Biochemist: The site on this Bombilactobacillus shikimate kinase mixes greasy side chains with amides, a carboxylate and exposed backbone. How does a nanobody cover the grease without stranding the polar groups? Here are the sequences.

Target: MMDIVLTGFMGSGKTTIGPLLAQELRLPFFDLDVQIVQLTGCSIVELFEDGENYFRQKEQEVLQKVIKQPGVLALGGGTPTRPSNRELLRHSGAQIILLEAQIQTIWQRLQQTQVQRPLVQTKDQLVALKKQRQKNYQQVANLCVQTDNYTPQQVVKQIAEQVLILRGSENYRN

Starting nanobody: QVQLVESGGGLVQAGGSLRLSCAASGSIPSVSLRGWYRQAPGKQRELVAAIDLGGRTNYADSVKGRFTLSRDNAKNTVYLQMNSLKPEDTAVYYCNVNSIKRYWGQGTQVTVSS

Modelled complex:
């Protein structure tokens, strides 16, 4: 079963922190979007051409398989918006870590990369989408770390320390 | 910037119970890992119990089944219910917030007499 799941909004640092955390803990790293492409043979853009519901159905199917692997898994920014994915995550036993960044930091990152996002074209749309999704992140997260005030190495060290404190030699659920 | 106030320590006979409280104030991230550590004379500080935002806990082997850690997020407070106390539980108990930095309370003495 997956050891650690990283969640958070786009631009929160999941794909920067994820591989570094996996290296620190000597665990494999998985990116859910990469897994979707590999398992379906289709790009994310191609899957969205059949509509967001179609993409979310494929995302859920892939998540059900990937969550059974040991490692560190980075989710897509919209993965927790589907209730069945929230249930799957809550019952996985994984430590679910919400990565947070300030909206200004996220906006600046998106402008610098010039990557098109299907759901966000303006800063106002970004703010609205983040507000809409925040409850979904909070419903699954066990820990939350602010990333825009810290180096990736500081974030990784803190996450690793907290995970080790909770993992102990014993089951931490009764 | 961050203040942790422990309460609830004291003297108790073996087999007795105590409840420790740790109220946090200041600029503490709400989703920080919370816990209790203890230090007996001549020993290193050791973890007693830790709890995350979702309520997942870990206990030291020596206290498992006797101690229960819980949190009240509305009061920003954690509680350590200590039952079936033994003389070996005698120590200074420190509450802890683990975020990017570790924050410690000043400690509360627990003494268990035989």

Structural biologist: The structures and binding outcomes here are all computed, not measured. Numbering runs sequentially along each chain, not by an antibody scheme. At the start, the nanobody's CDR1 lies against target L143 and C144, CDR2 reaches target Q95, N142 and L166, and CDR3 meets target Y150, Q158 and E161. Each step mutates the nanobody and is compared with the baseline, the best design so far.

Biochemist: What does N58S/K101E do?

Structural biologist: N58 in CDR2 hydrogen-bonds to the backbone of target I165 and rests on L166, while K101 in CDR3 has no steady partner. The modelled interaction gets stronger, and this becomes the baseline. S58 keeps the asparagine's contacts, E101 hydrogen-bonds to target Y150, and the nanobody's N98 gains a backbone bond to target Q162. The glutamate's bond is a plausible cause, but the mutations are not separated.

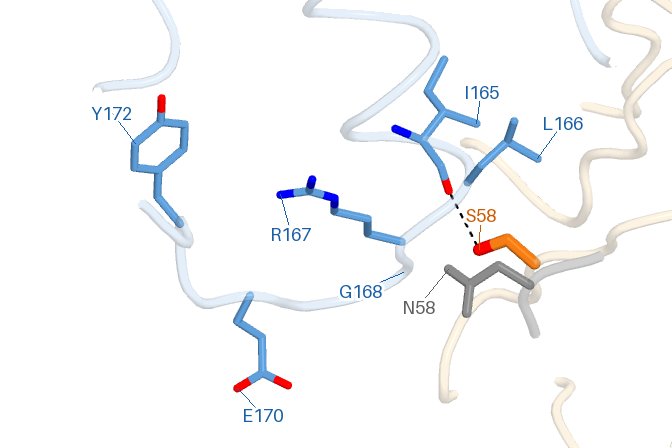
N58S near target I165 and L166, with the old side chain gray, the new one orange and target residues blue. The close-ups each come from a single predicted structure, whose polar contacts are dashed; a bond that most other predictions lack is treated as absent in the text.

Biochemist: And L33Y, in CDR1?

Structural biologist: L33 nestles among target L143, Q162, I165 and L166. Predicted affinity is far lower with tyrosine, and no reliable pose emerges. This largely hydrophobic patch probably has little room for a ring and its hydroxyl.

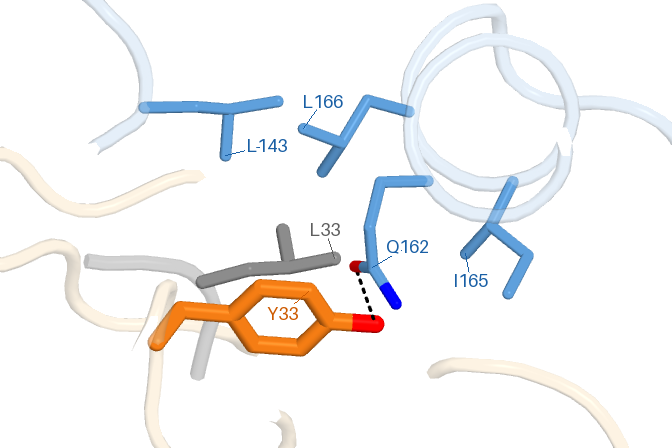
L33Y with target L143, Q162, I165 and L166.

Biochemist: What about S58I/R102Y?

Structural biologist: S58 bonds to the target's I165 backbone, and R102 in CDR3 forms a salt bridge with target E161. The predicted effect is strongly negative. I58 lies against target I165, L166 and G168 but cannot make the hydrogen bond. Y102 bonds to E161 and touches target R173, but has no positive charge. Either loss could be responsible.

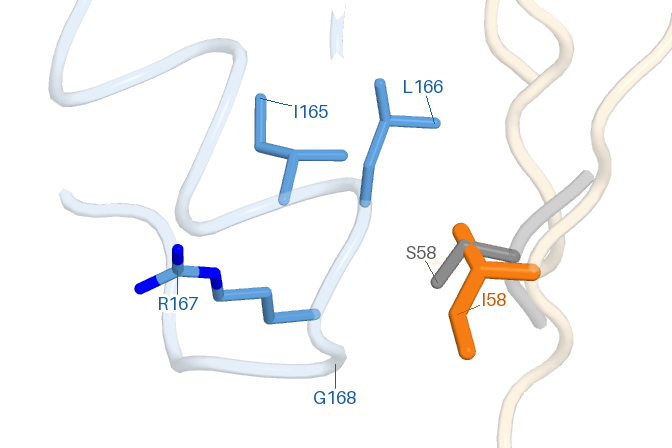
S58I beside target I165, L166 and G168.

Biochemist: Suppose an acid and an amide trade places, in D52N/N98D?

Structural biologist: D52 in CDR2 hydrogen-bonds to target Q95 and contacts N142, L143 and L166. N98 in CDR3 bonds to target Q158 and, through its backbone, to both Q158 and Q162. The modelled interaction gets much weaker. N52 keeps the packing but loses the Q95 bond, as does the nanobody's R56. D98 loses the backbone bond to Q158 and sits near the like charge of target E161. New backbone bonds from nanobody T57 and S58 to target S169 apparently cannot compensate.

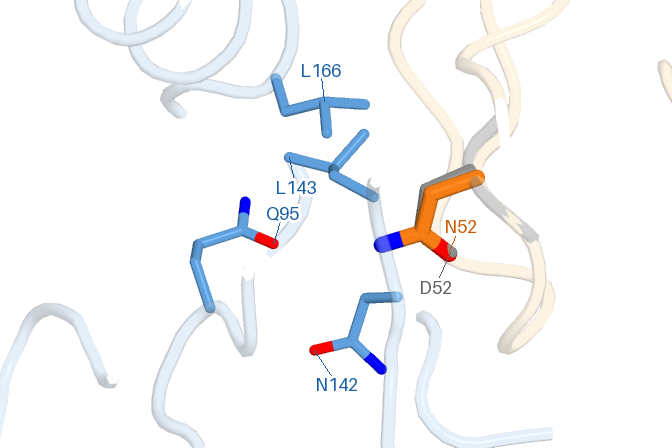
D52N among target Q95, N142, L143 and L166.

Biochemist: How does V31L/S99Y fare?

Structural biologist: V31 in CDR1 only grazes target C144, and S99 in CDR3 just brushes target Q158. The variant is far less likely to bind, by the model, and has no dependable pose. A light contact need not mean spare room, though I cannot say which enlargement is at fault.

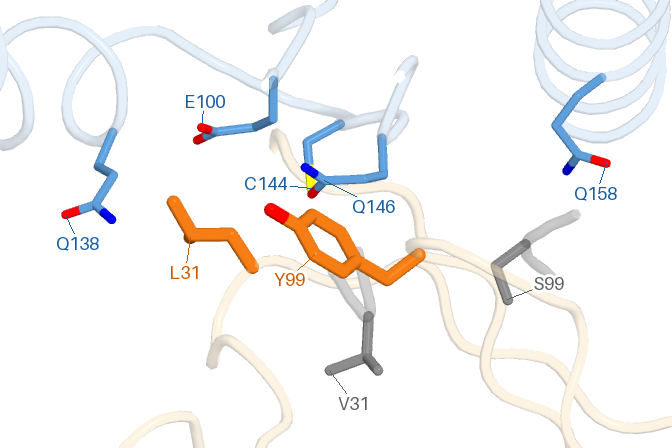
V31L/S99Y overlaid on the baseline pose, with target Q138, C144, Q146 and Q158.

Biochemist: What happens with P29I?

Structural biologist: P29 in CDR1 makes glancing contact with target C144. Predicted affinity is higher, so I29 joins the baseline. It has no steady target contact in this structure, which leaves the gain unexplained by contacts. Releasing proline's backbone constraint may help the loop settle.

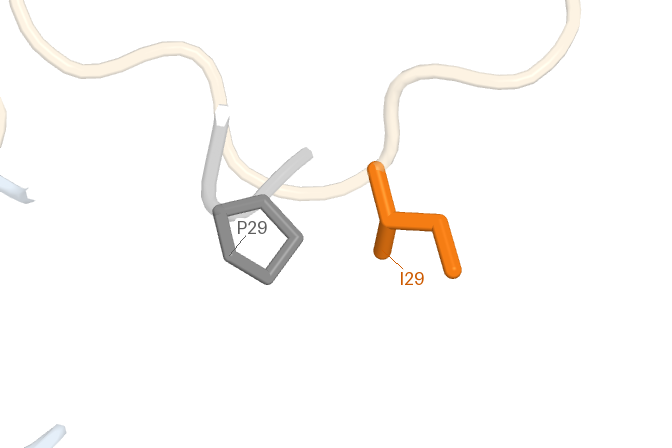
P29I, with the earlier nanobody overlaid on the new pose and no target residue close enough to draw.

Biochemist: And S32P/S99I?

Structural biologist: S32 in CDR1 sits against target L143 and C144 and hydrogen-bonds to the C144 backbone, while S99 skims target Q158. The pair has a large negative predicted effect, with no trustworthy pose. Proline lacks serine's hydroxyl and restricts the loop, which could explain it, but isoleucine may contribute too.

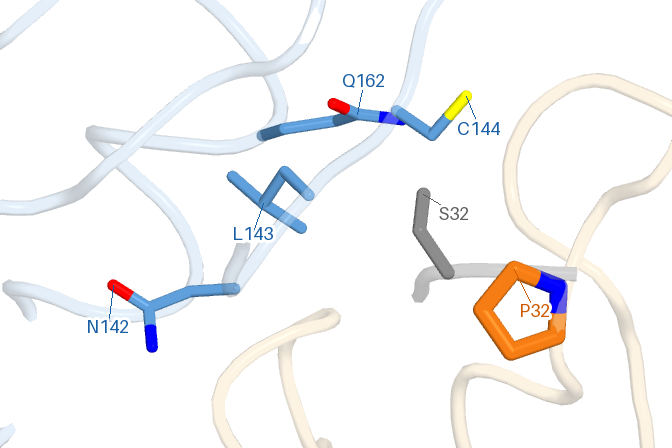
S32P overlaid on the baseline pose, near target L143 and C144.

Biochemist: What does S58F do by itself?

Structural biologist: The serine bonds to the target's I165 backbone and touches L166. With phenylalanine, the modelled interaction gets far weaker. The ring lies on target I165 and G168, and both the hydrogen bond and the L166 contact disappear. Together with I58, this suggests that extra hydrophobic surface is a poor substitute for a compact donor here.

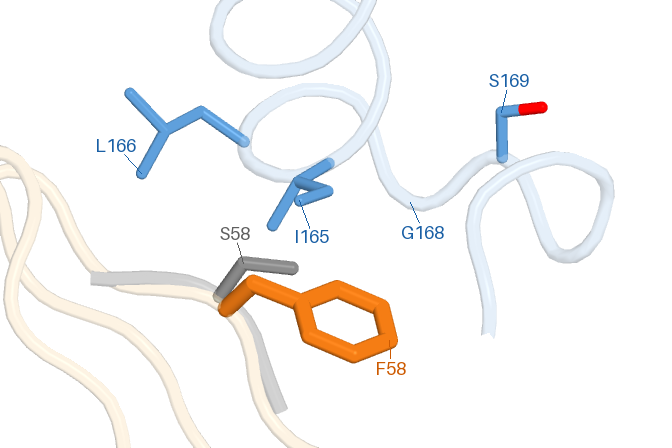
S58F with target I165, L166, G168 and S169.

Biochemist: How about S32M alone?

Structural biologist: S32 fits against target L143 and C144, bonding to the latter's backbone. Methionine makes the nanobody much less likely to bind, by the model, and its placement becomes uncertain. Its longer side chain cannot replace the hydroxyl and may crowd that strand.

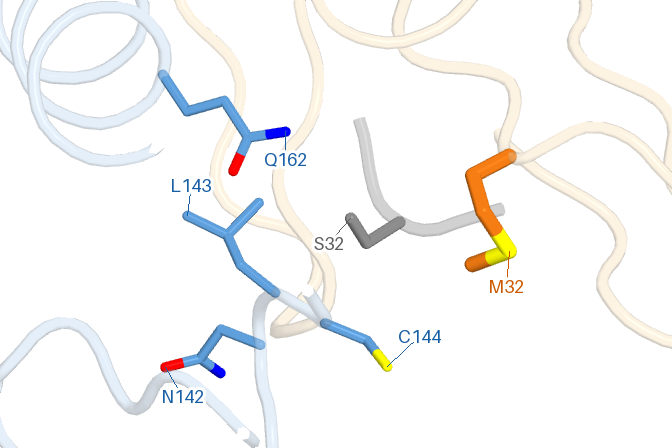
S32M overlaid on the baseline pose, beside target N142, L143 and C144.

Biochemist: And R102I?

Structural biologist: R102 pairs with the carboxylate of target E161. Predicted affinity is much lower, and no convincing pose is found. Isoleucine has neither the charge nor the reach of arginine, so this single mutation points to the salt bridge as important.

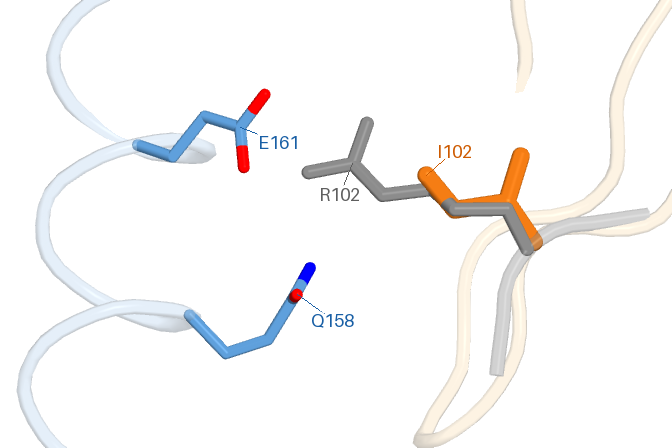
R102I overlaid on the baseline pose, with target Q158 and E161.

Biochemist: Back in CDR2, what about D52N/L53R?

Structural biologist: D52 bonds to target Q95, and L53 leans on target N142, sharing a backbone-to-backbone hydrogen bond with it. The predicted effect is heavily negative, and the pose is unresolved. The pair removes a negative charge and adds a positive one, which may upset the polar contacts here. Both variants containing D52N fare badly, but neither isolates it.

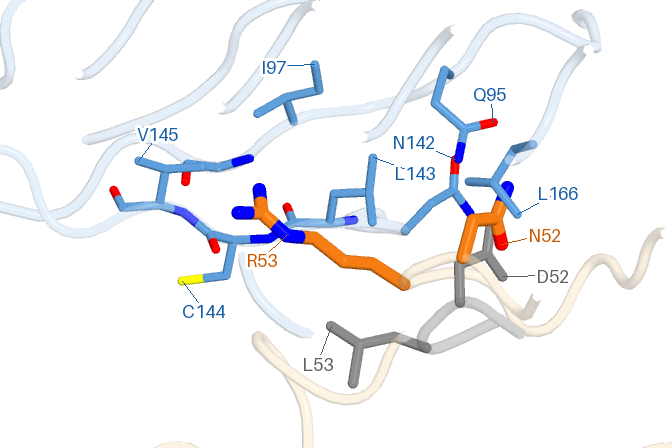
D52N/L53R overlaid on the baseline pose, near target Q95, N142, L143 and L166.

Biochemist: What comes of S32M/I100W?

Structural biologist: S32 holds the target's C144 backbone, and I100 in CDR3 rests against target Y150 and Q158. The modelled interaction again gets much weaker, without a credible pose. S32M does that alone, so this step says little about tryptophan.

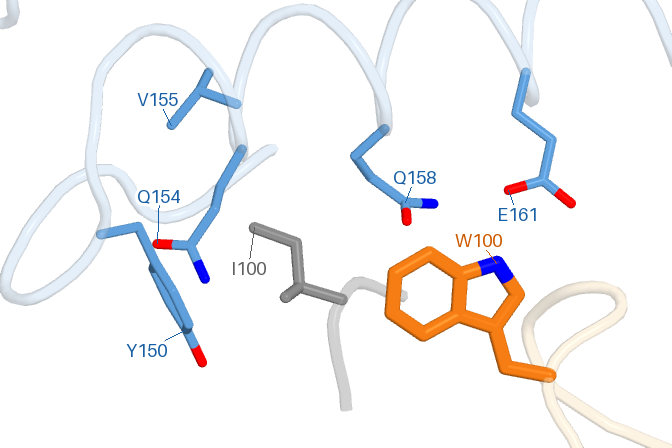
I100W overlaid on the baseline pose, with target Y150, Q154, V155 and Q158.

Biochemist: And S32M/D52E?

Structural biologist: These positions supply hydrogen bonds to the target's C144 backbone and to Q95, respectively. Predicted affinity is far lower, with no settled pose. Glutamate keeps the charge while moving it outward, but the methionine masks whatever that does.

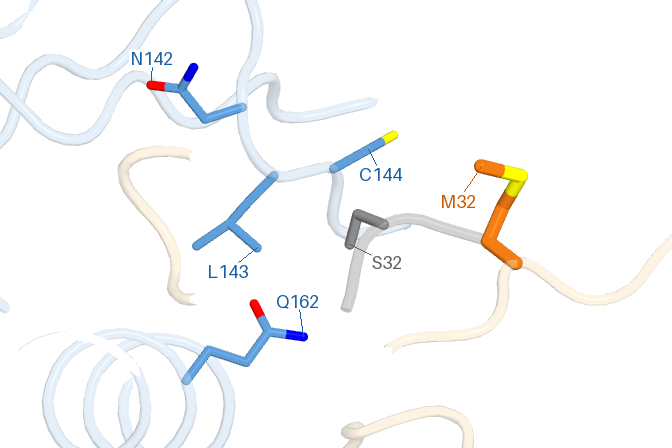
S32M overlaid on the baseline pose, with target L143, C144 and Q162.

Biochemist: Where does S99T/R102Y lead?

Structural biologist: S99 lightly touches target Q158, and R102 makes the salt bridge to target E161. By the model, this variant is far less likely to bind, and it cannot be placed reliably. Losing the charge fits the R102I result, although threonine's extra methyl is not cleared of blame.

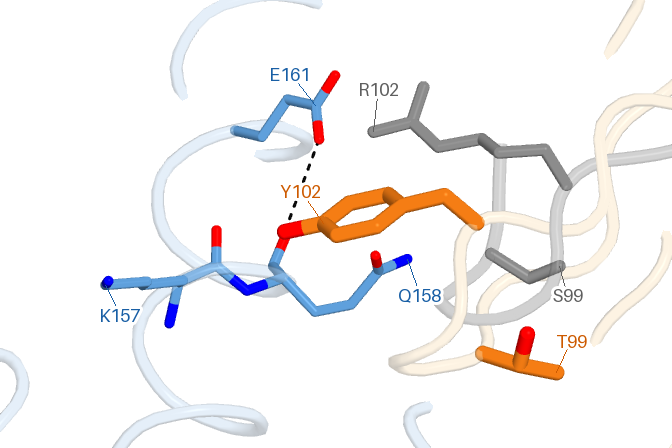
S99T/R102Y near target K157, Q158 and E161.

Biochemist: What if the side chain goes altogether, in S99G?

Structural biologist: S99 has only that faint contact with target Q158. The predicted effect is large and negative. The pose shifts and G99 has no steady partner. The nanobody's N98 loses its bonds to Q158, and S32 its packing on target C144. Since larger residues here also appear only in poorer designs, I suspect serine helps maintain the shape of CDR3.

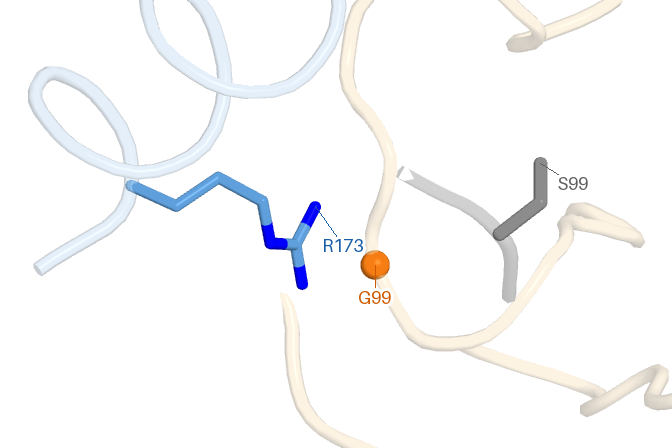
S99G, with the earlier nanobody overlaid on the new pose and target R173 drawn.

Biochemist: How does L33W/R102Y turn out?

Structural biologist: L33 occupies the patch formed by target L143, Q162, I165 and L166, and R102 pairs with target E161. The modelled interaction gets far weaker, and no firm pose results. Crowding and charge loss are both plausible, given L33Y and R102I.

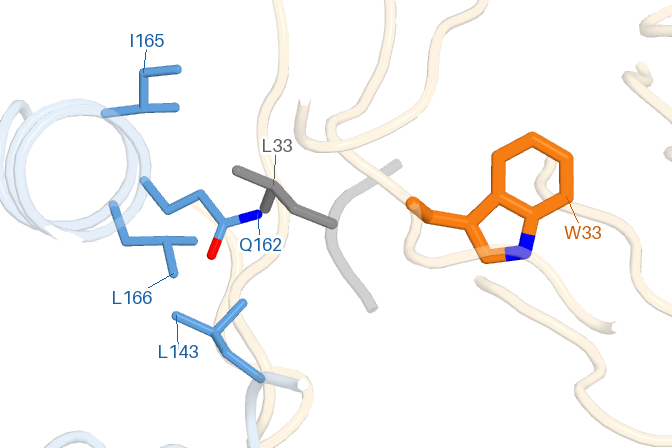
L33W overlaid on the baseline pose, among target L143, Q162, I165 and L166.

Biochemist: What about R34M/S58N?

Structural biologist: R34 in CDR1 has no steady target contact, while S58 bonds to the target's I165 backbone and touches L166. Predicted affinity is higher, and both mutations enter the baseline. The restored N58 makes the same contacts as serine, and M34 also lacks a steady partner. The nanobody's R56 now lies near the like charge of target R167, hardly an obvious benefit. The contacts do not explain the gain, and neither mutation can be credited alone.

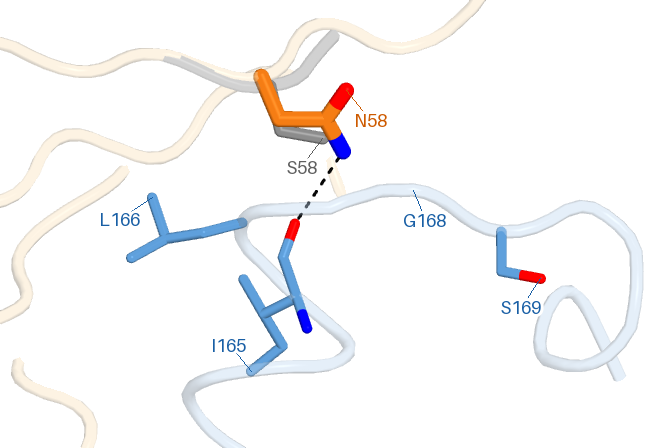
S58N beside target I165, L166, G168 and S169.

Biochemist: And A50S/N98L?

Structural biologist: A50 in CDR2 grazes target I165 and L166, and N98 hydrogen-bonds to target Q158 and Q162. The design becomes much less likely to bind, by the model. S50 makes the same slight contacts, while L98 lies against target E161 and Q162 without the asparagine's bonds. Nanobody L53 gains contact with target L143 and S99 a backbone bond to Q162, but I29 loses a contact it has by now with target Q138. The missing N98 bonds are the likelier cause, though A50S is not tested separately.

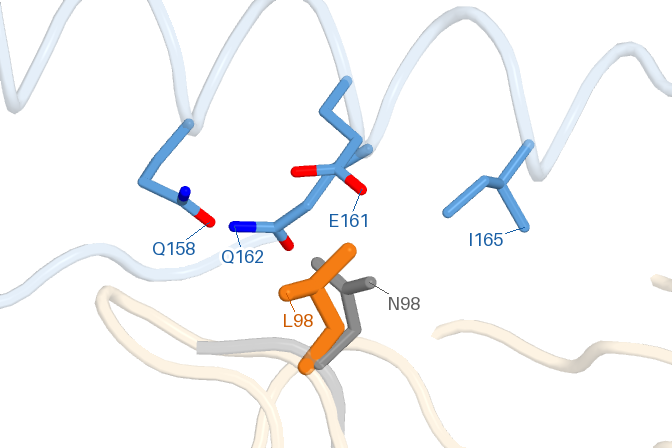
N98L with target Q158, E161, Q162 and I165.

Biochemist: Which design comes out best overall?

Structural biologist: The one carrying P29I/R34M/K101E, with position 58 back to asparagine. Its predicted affinity is far higher than the start's, and the modelled interface is a confident one, with I29 resting on target Q138 and C144.

Final nanobody: QVQLVESGGGLVQAGGSLRLSCAASGSIISVSLMGWYRQAPGKQRELVAAIDLGGRTNYADSVKGRFTLSRDNAKNTVYLQMNSLKPEDTAVYYCNVNSIERYWGQGTQVTVSS

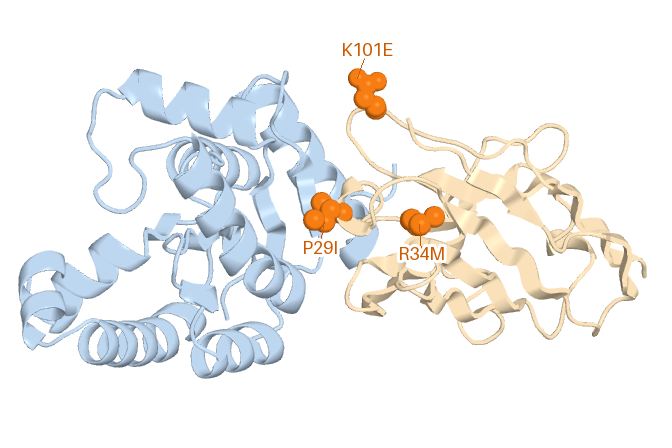
The final complex, with the target pale blue, the nanobody pale orange and side chains that differ from the start as orange spheres.

Biochemist: So what does this target want from a binder?

Structural biologist: The predictions favor a modest aliphatic side chain, the nanobody's L33, on the patch around target L143, I165 and L166, surrounded by well-placed polar groups. Those include a small hydroxyl at nanobody position 32 for the target's C144 backbone, and asparagine or serine at 58 for its I165 backbone. In CDR2, the best design also keeps D52 and R56 on target Q95, and L53 against target N142.

In CDR3, they favor a positive R102 opposite target E161, a neutral N98 bonding to target Q158 and Q162, and serine at 99. Nanobody I100 and E101 meet target Y150 through packing and a hydrogen bond. Isoleucine is preferred over proline at 29, while the separate contributions of M34 and E101 remain unknown.

The predictions argue against aromatic bulk at nanobody positions 33 and 58, methionine at 32, glycine at 99 and loss of the charge at 102. At this site, trading a hydrogen bond or salt bridge for more hydrophobic surface repeatedly lowers predicted affinity.